The target is the regulatory protein Cgi121 from Methanocaldococcus jannaschii: MIIRGIRGARINNEIFNLGLKFQILNADVVATKKHVLHAINQAKTKKPIAKSFWMEILVRASGQRQIHEAIKIIGAKDGNVCLICEDEETFRKIYELIGGEIDDSVLEINEDKERLIREIFKIRGFGNVVERVLEKIALIELKKE

The starting design is a 63-residue minibinder: NPPPSPEAKRKLAELKREFEKESKGMSDDDKQQFLQGKALPFLAEFGKQRSDEFAEFLDRHIQ

Modelled complex:
């Protein structure tokens, strides 16, 4: 499984019509690679909310039980993306269509990104934002929202 | 959140028709990818509007 950050991608909607095994997230909402790895682990081990494993990754990473909210929160946009692929061949095919520059630093936290993540995930108080996001996604089954 | 505009309603109807026509014989994986590809631009343009119909449609076909 390949997990990479890409700077300046353009979302070509054809990528969703190729029958490939991947997920693509808005990297501006990703709280490091650790957030993505925890979402993947939940998609493998928890009772699924979605019928597709690849969609389950997006849902778990969003911390939402409602599909439309999950896509709204962390669905990829033009710009910084996190590309999650089954294998190298899938990665090359998607990358050829979306372009941009492979740059894992887009997955890292900075001041502006931390502010956005705290707002989106409703994180209050002090503490490491990455750990707070991991807590939010771990508790998704307990929420009634 | 404001209710959906007439344009949002038309685009949702188009999205539904495209899905019904093109998703025949697709696996669950392929259906959910197709829907994600249609939902992303819809949400980029109309995501500030509340659409129970859009939410119900996605939940029905992805859950």
């Amino acid at each position: 499984m390949i997990i990479r950050g890409i700077r300046g991608a353009r979302i070509n909607n054809e990528i969703f019509n190729l029958g490939l095994k991947f997920q693509i997230l808005n990297a501006d909402v990703v709280a490091t690679k650790k957030h993505v790895l925890h979402a993947i682990n939940q998609a493998k081990t928890k009772k699924p909310i979605a019928k597709s494993f690849w969609m389950e990754i997006l849902v778990r990473a969003s911390g939402q039980r409602q599909i439309h909210e999950a896509i709204k929160i962390i669905g990829a946009k033009d710009g910084n993306v996190c590309l999650i692929c089954e294998d190298e061949e899938t990665f090359r095919k998607i990358y050829e269509l979306i372009g941009g520059e492979i740059d894992d630093s887009v997955l890292e936290i900075n001041e502006d990104k931390e502010r956005l993540i705290r707002e989106i995930f409703k994180i209050r108080g002090f503490g490491n934002v990455v750990e707070r996001v991991l807590e939010k996604i771990a508790l998704i089954e307990l929420k009634k929202e | 959140n404001p209710p959906p505009s007439p344009e949002a309603k038309r685009k949702l109807a188009e999205l539904k028709r495209e899905f019904e026509k093109e998703s025949k014989g697709m696996s669950d994986d392929d259906k959910q990818q197709f829907l994600q590809g249609k939902a992303l631009p819809f949400l980029a343009e109309f995501g500030k509007q509340r659409s129970d119909e859009f939410a119900e449609f996605l939940d029905r076909h992805i859950q």

The binder's second and third helices lie across a nonpolar patch formed by target Phe16, Met55, Ile67 and Ile71. Polar target residues border it, including Asn13, Gln23, Lys51, Ser52, His68 and Lys72. Every structure and change in binding described here is computed, not measured.

## Positions 28, 37, 47 and 59

Binder Asp28 rests against target Lys51, and Gly37 grazes target Asn13 and Phe16. The binder's Gly47 backbone hydrogen-bonds to target Lys72, and its Asp59 to the target Ile67 backbone. Is predicted binding diminished in the variant with Asp28→Tyr, Gly37→Asp, Gly47→Asn and Asp59→Met?

Yes, greatly, compared with the starting design. The binder cannot be placed reliably, and no single mutation can be blamed.

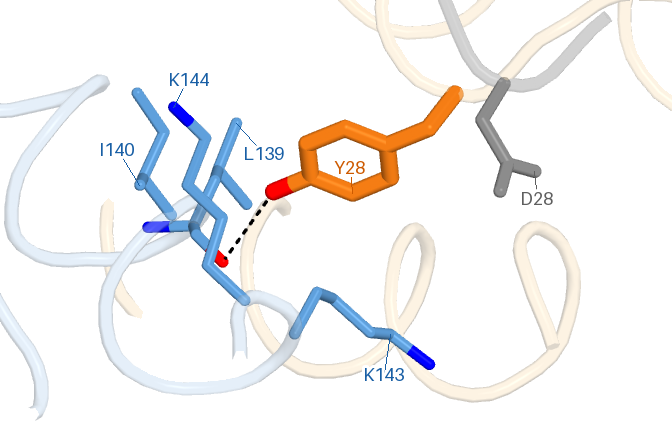
Asp28→Tyr near target Leu139, Ile140, Lys143 and Lys144, with the old binder overlaid on the new pose (old side chain gray, new orange, target residues blue). Only one of the repeated predictions is pictured each time, with dashes for its possible hydrogen bonds; a bond that most other predictions lack is treated as absent in the text.

## Position 63

The binder's terminal Gln63 lies against target Ile49 and Ile67. Is predicted binding preserved, improved or reduced following Gln63→Tyr?

Reduced. Tyrosine makes a backbone hydrogen bond to target Lys51 but leaves both isoleucines, while binder Ile62 loses target Met55. The bulky ring may displace this end of the binder.

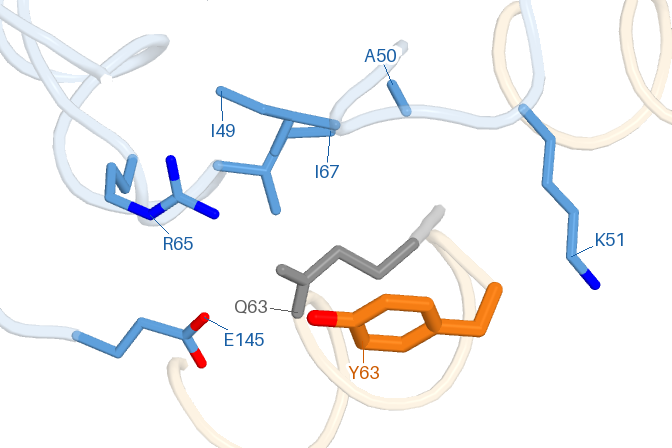
Gln63→Tyr with target Ile49, Lys51 and Ile67.

## Position 37

Binder Gly37 only brushes target Asn13 and Phe16. Does Gly37→Ser leave modelled binding unchanged?

No, it goes down. Serine presses on target Phe16, but binder Gln32 and Gln33 lose contacts along the same helix. Even a small side chain here may nudge the helix out of position.

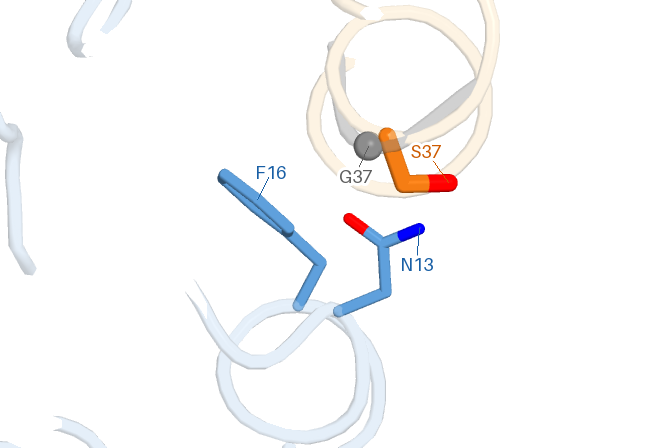
Gly37→Ser with target Asn13 and Phe16.

## Position 41

Pro41, in the binder's second helix, scarcely reaches target Asn13. Is computed binding up, down or flat after Pro41→Asn?

Up, and this variant becomes the running best. Asparagine hydrogen-bonds to target Asn13, and binder Asp59 gains hydrogen bonds to target His68. These bonds may explain the gain, as may removing a proline from a helix.

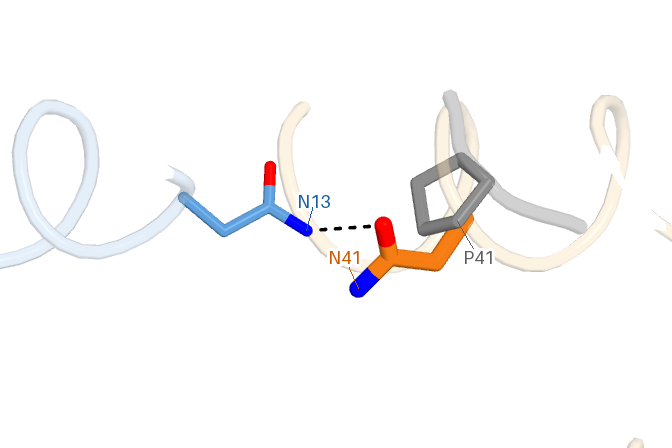
Pro41→Asn with target Asn13.

## Position 39

Binder Ala39 lightly touches target Ile71. What happens to predicted binding with Ala39→Lys?

It gets much weaker than in the running best, and no dependable pose emerges. A long, charged side chain probably fits poorly beside the nonpolar patch.

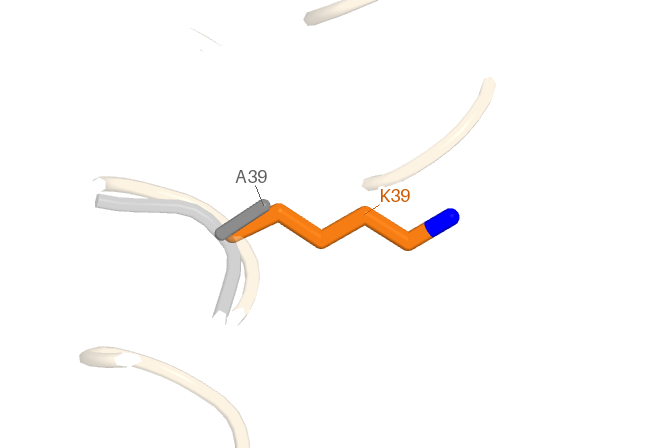
Ala39→Lys, with the old binder overlaid on the new pose and no target residue near enough to draw.

## Position 32

Binder Gln32 leans on target Lys51 and Ser52, hydrogen-bonding to the latter's backbone. Is the Gln32→Trp variant expected to keep, gain or lose binding?

It is likely to lose binding. Tryptophan keeps both neighbors and reaches target Ile67, but gives up the hydrogen bond. Binder Ile62 also loses its hold on target Lys51 and Met55, suggesting that the large ring crowds the third helix.

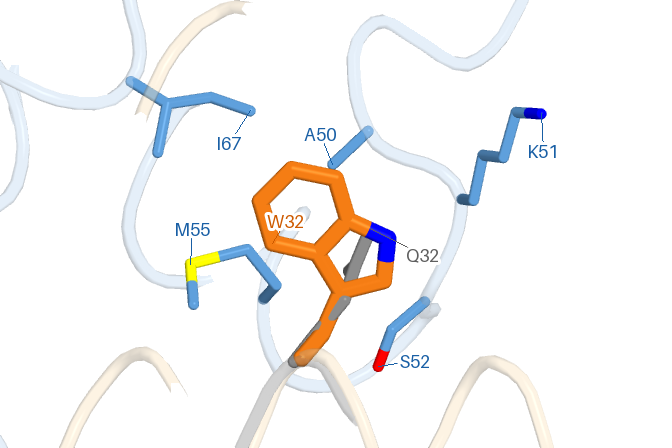
Gln32→Trp with target Lys51, Ser52, Met55 and Ile67.

## Position 58

Leu58, in the binder's third helix, sits against target His68. Is predicted binding diminished in the Leu58→Glu variant?

Yes, severely. The pose is too uncertain for contacts to explain why, though a charge in place of a packed leucine may be costly to shield from water.

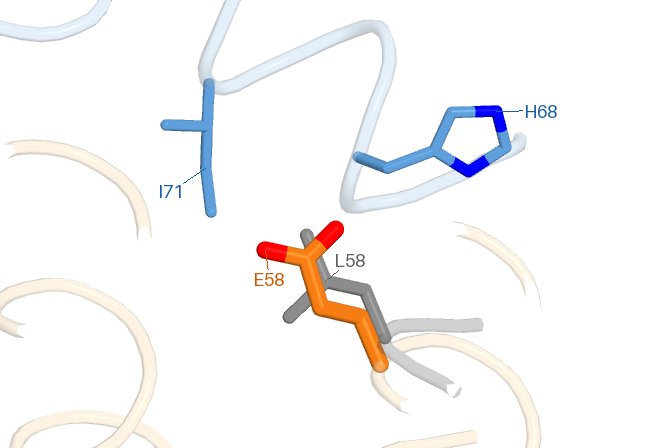
Leu58→Glu with target His68 and Ile71.

## Position 33

Binder Gln33 touches target Phe16 and Phe22 and hydrogen-bonds to the target Leu20 backbone. Is modelled binding preserved, improved or reduced following Gln33→Leu?

Reduced. Leucine retains only Phe22, and binder Asp59 loses its hydrogen bonds to target His68. A shorter, branched side chain seems unable to span both aromatic rings.

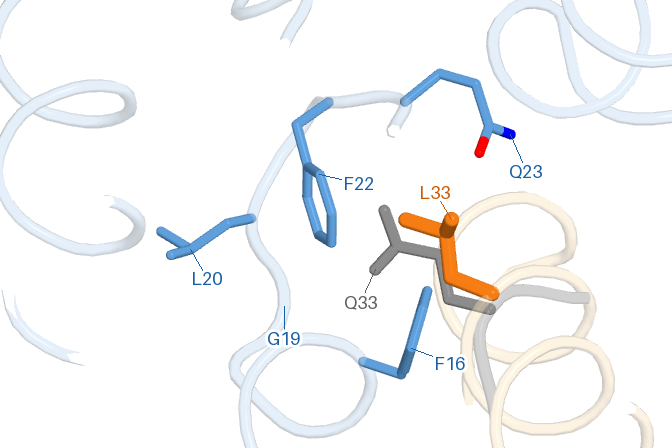
Gln33→Leu with target Phe16, Leu20 and Phe22.

## Positions 28, 29, 37 and 43

Binder Asp28 meets target Lys51, and Asp29 hydrogen-bonds to target Ser52. Binder Gly37 skims target Asn13 and Phe16, while Leu43 covers target Ile71 and Lys72. Do Asp28→Tyr, Asp29→Asn, Gly37→Lys and Leu43→Trp together leave predicted binding unchanged?

No, it falls sharply, leaving no trustworthy pose. Lysine at 37 is a suspect, since even serine is unfavorable there, but the four effects cannot be separated.

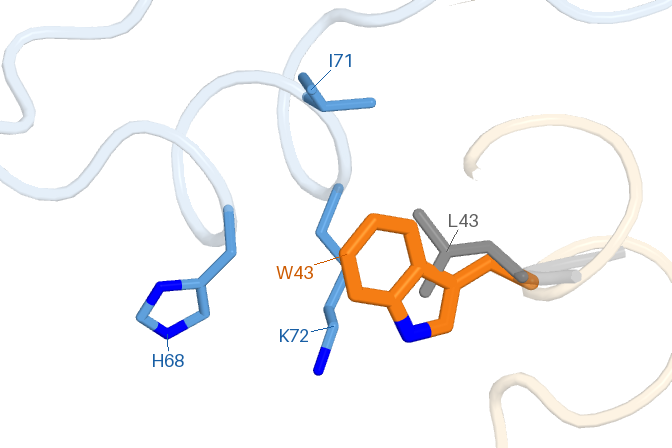
Leu43→Trp with target His68, Ile71 and Lys72.

## Positions 32, 33, 55 and 59

Binder Gln32 engages target Lys51 and Ser52, and Gln33 engages target Phe16, Leu20 and Phe22. Binder Ala55 abuts target His68, and Asp59 hydrogen-bonds to target Ile67 and His68. Is computed binding up, down or flat after Gln32→Trp, Gln33→Ile, Ala55→Leu and Asp59→Thr?

Far down, with the binder's placement unresolved. Tryptophan at 32 is unfavorable alone and probably contributes, though the other mutations may too.

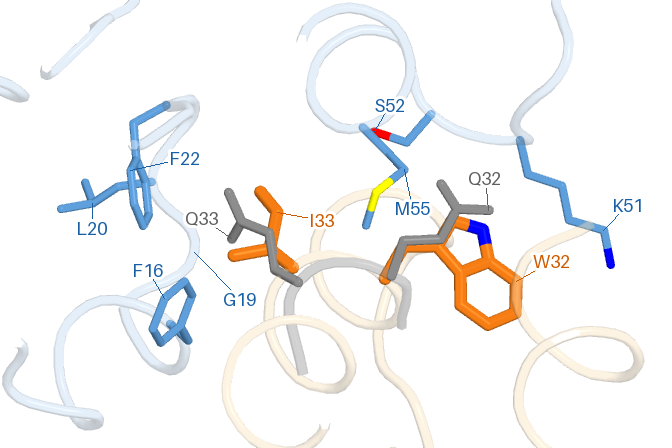
Gln33→Ile and Gln32→Trp with target Phe16, Phe22, Lys51 and Ser52.

## Position 32 again

In the running best, Gln32 still contacts target Lys51 and hydrogen-bonds to the target Ser52 backbone. What happens to predicted binding with Gln32→Val?

It improves greatly, and Val32 joins Asn41 in the running best. Valine nestles against target Ser52 and Met55. The glutamine's hydrogen bond disappears, as do contacts from binder Asp28 and Asp29. Compact nonpolar packing against the methionine apparently outweighs these losses, without the crowding suspected for tryptophan.

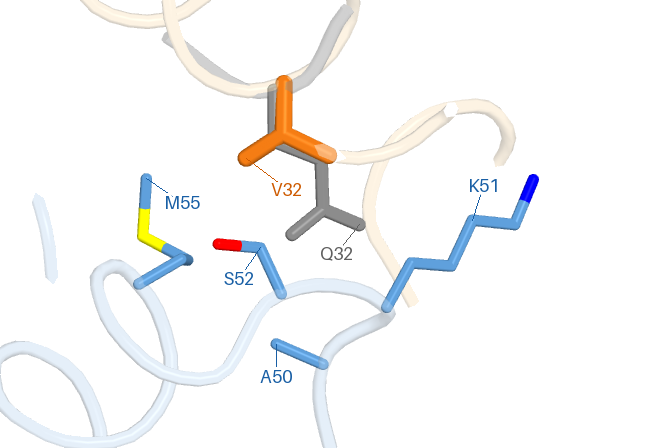
Gln32→Val with target Lys51, Ser52 and Met55.

## Position 33 again

Binder Gln33 still bridges target Phe16 and Phe22 while bonding to the target Leu20 backbone. Is the Gln33→Met variant expected to keep, gain or lose binding?

It is likely to keep about the same binding, so the running best stays. Methionine lacks the hydrogen bond but, unlike leucine, touches both rings, which suggests that reach matters most here. Binder Asn41 also loses its bond to target Asn13, so that bond may be dispensable.

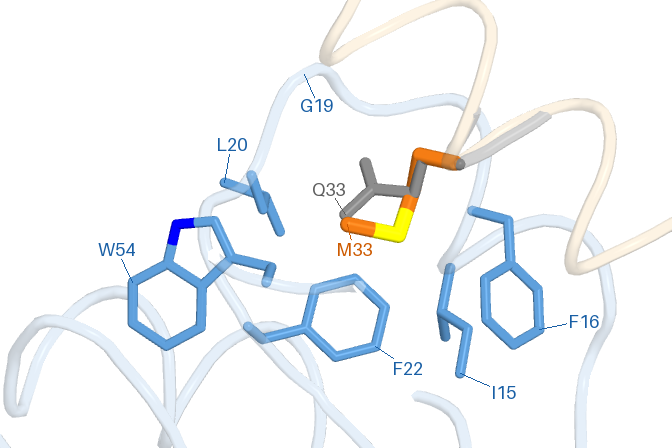
Gln33→Met with target Phe16, Leu20 and Phe22.

## Positions 32, 34, 59 and 63

Binder Val32 contacts target Ser52 and Met55, and Phe34 rests on target Asn17. Binder Asp59 hydrogen-bonds to target Ile67 and His68, and Gln63 lies against target Ile49 and Ile67. Is predicted binding diminished in the variant with Val32→Ile, Phe34→Leu, Asp59→Asn and Gln63→Lys?

No, it is slightly enhanced, and all four mutations enter the running best. Ile32 adds contact with target Lys51, Leu34 only grazes the target, and Asn59 bonds to target Gln66 instead. Lys63 keeps target Ile67, hydrogen-bonds to the target Arg65 backbone and forms a salt bridge with target Glu145. That charge pairing plausibly helps, but no mutation is tested alone.

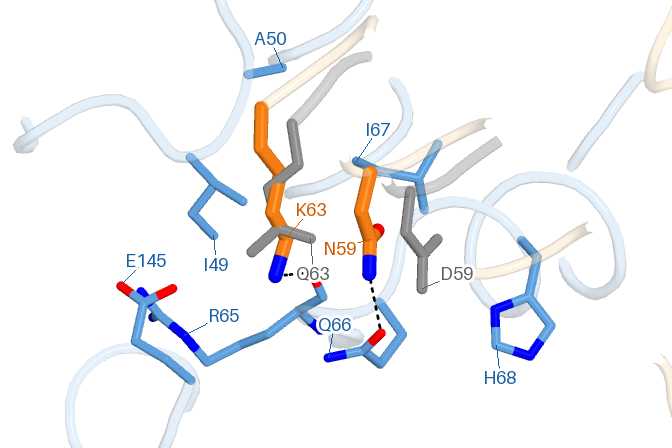
Gln63→Lys and Asp59→Asn with target Arg65, Gln66, Ile67 and Glu145.

## Position 62

Binder Ile62 fits against target Met55 and Ile67, and its backbone hydrogen-bonds to that of target Lys51. Is modelled binding preserved, improved or reduced following Ile62→Met?

Roughly preserved, and the running best keeps isoleucine. Methionine retains these contacts and adds target Ile71, but binder Asn59 and Lys63 each lose a hydrogen bond. The gains and losses may cancel.

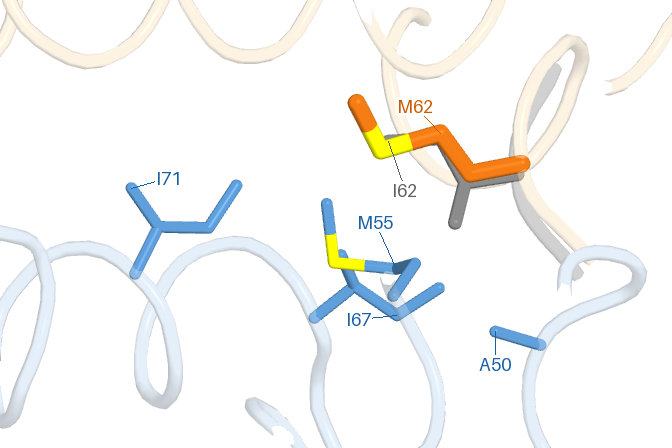
Ile62→Met with target Met55, Ile67 and Ile71.

## Positions 6, 32, 40 and 55

Pro6, in the binder's first helix, has no lasting target contact, while Ile32 touches target Lys51, Ser52 and Met55. Binder Leu40 spans target Phe16, Ile71 and Gly75, and Ala55 meets target His68. Do Pro6→Glu, Ile32→Val, Leu40→Ile and Ala55→Ser leave predicted binding unchanged?

Yes, about unchanged, and none is carried forward. Glu6 makes no steady contact, Val32 gives up target Lys51, and Ile40 keeps only target Phe16. Ser55 adds a hydrogen bond to target His68, perhaps offsetting the lost packing.

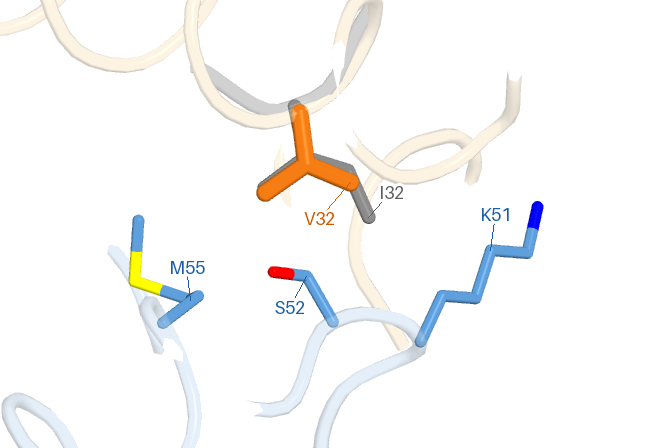
Ile32→Val with target Lys51, Ser52 and Met55.

## The overall best

The best design carries Gln32→Ile, Phe34→Leu, Pro41→Asn, Asp59→Asn and Gln63→Lys. It has a confidently modelled interface and is predicted to bind far better than the start.

Its sequence is: NPPPSPEAKRKLAELKREFEKESKGMSDDDKIQLLQGKALNFLAEFGKQRSDEFAEFLNRHIK

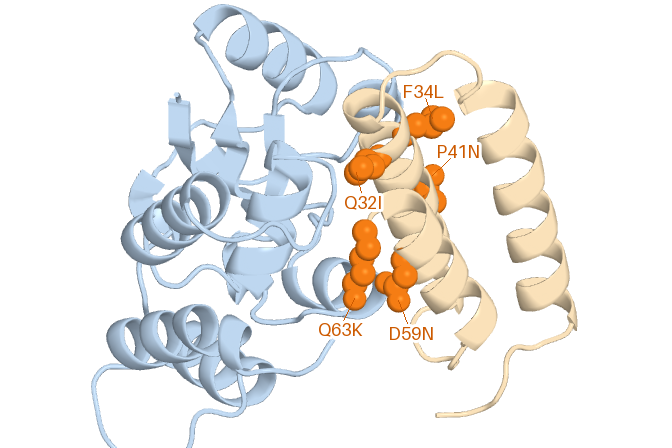
The final complex, with the target pale blue, the binder pale orange and side chains that differ from the start as orange spheres.

## What does Cgi121 want from a binder?

The predictions most clearly favor a compact nonpolar side chain, valine or isoleucine, at binder position 32 against target Met55. Position 33 suits a long, flexible glutamine or methionine that reaches both target Phe16 and Phe22. Binder Gln36, never varied, hydrogen-bonds to target Gln23, while the leucines at 40 and 43 cover the nonpolar patch. Asparagine is favored over proline at 41, although its bond to target Asn13 is not among the final contacts.

On the binder's third helix, the predictions favor leucine at 58 and isoleucine or methionine at 62, near target Ile67. Binder Asn59 and Lys63 supply polar contacts at the edge, though their benefit is seen only as part of a group.

The predictions argue against bulky rings at binder positions 32 and 63, leucine at 33, replacing Gly37, lysine at 39 and glutamate at 58.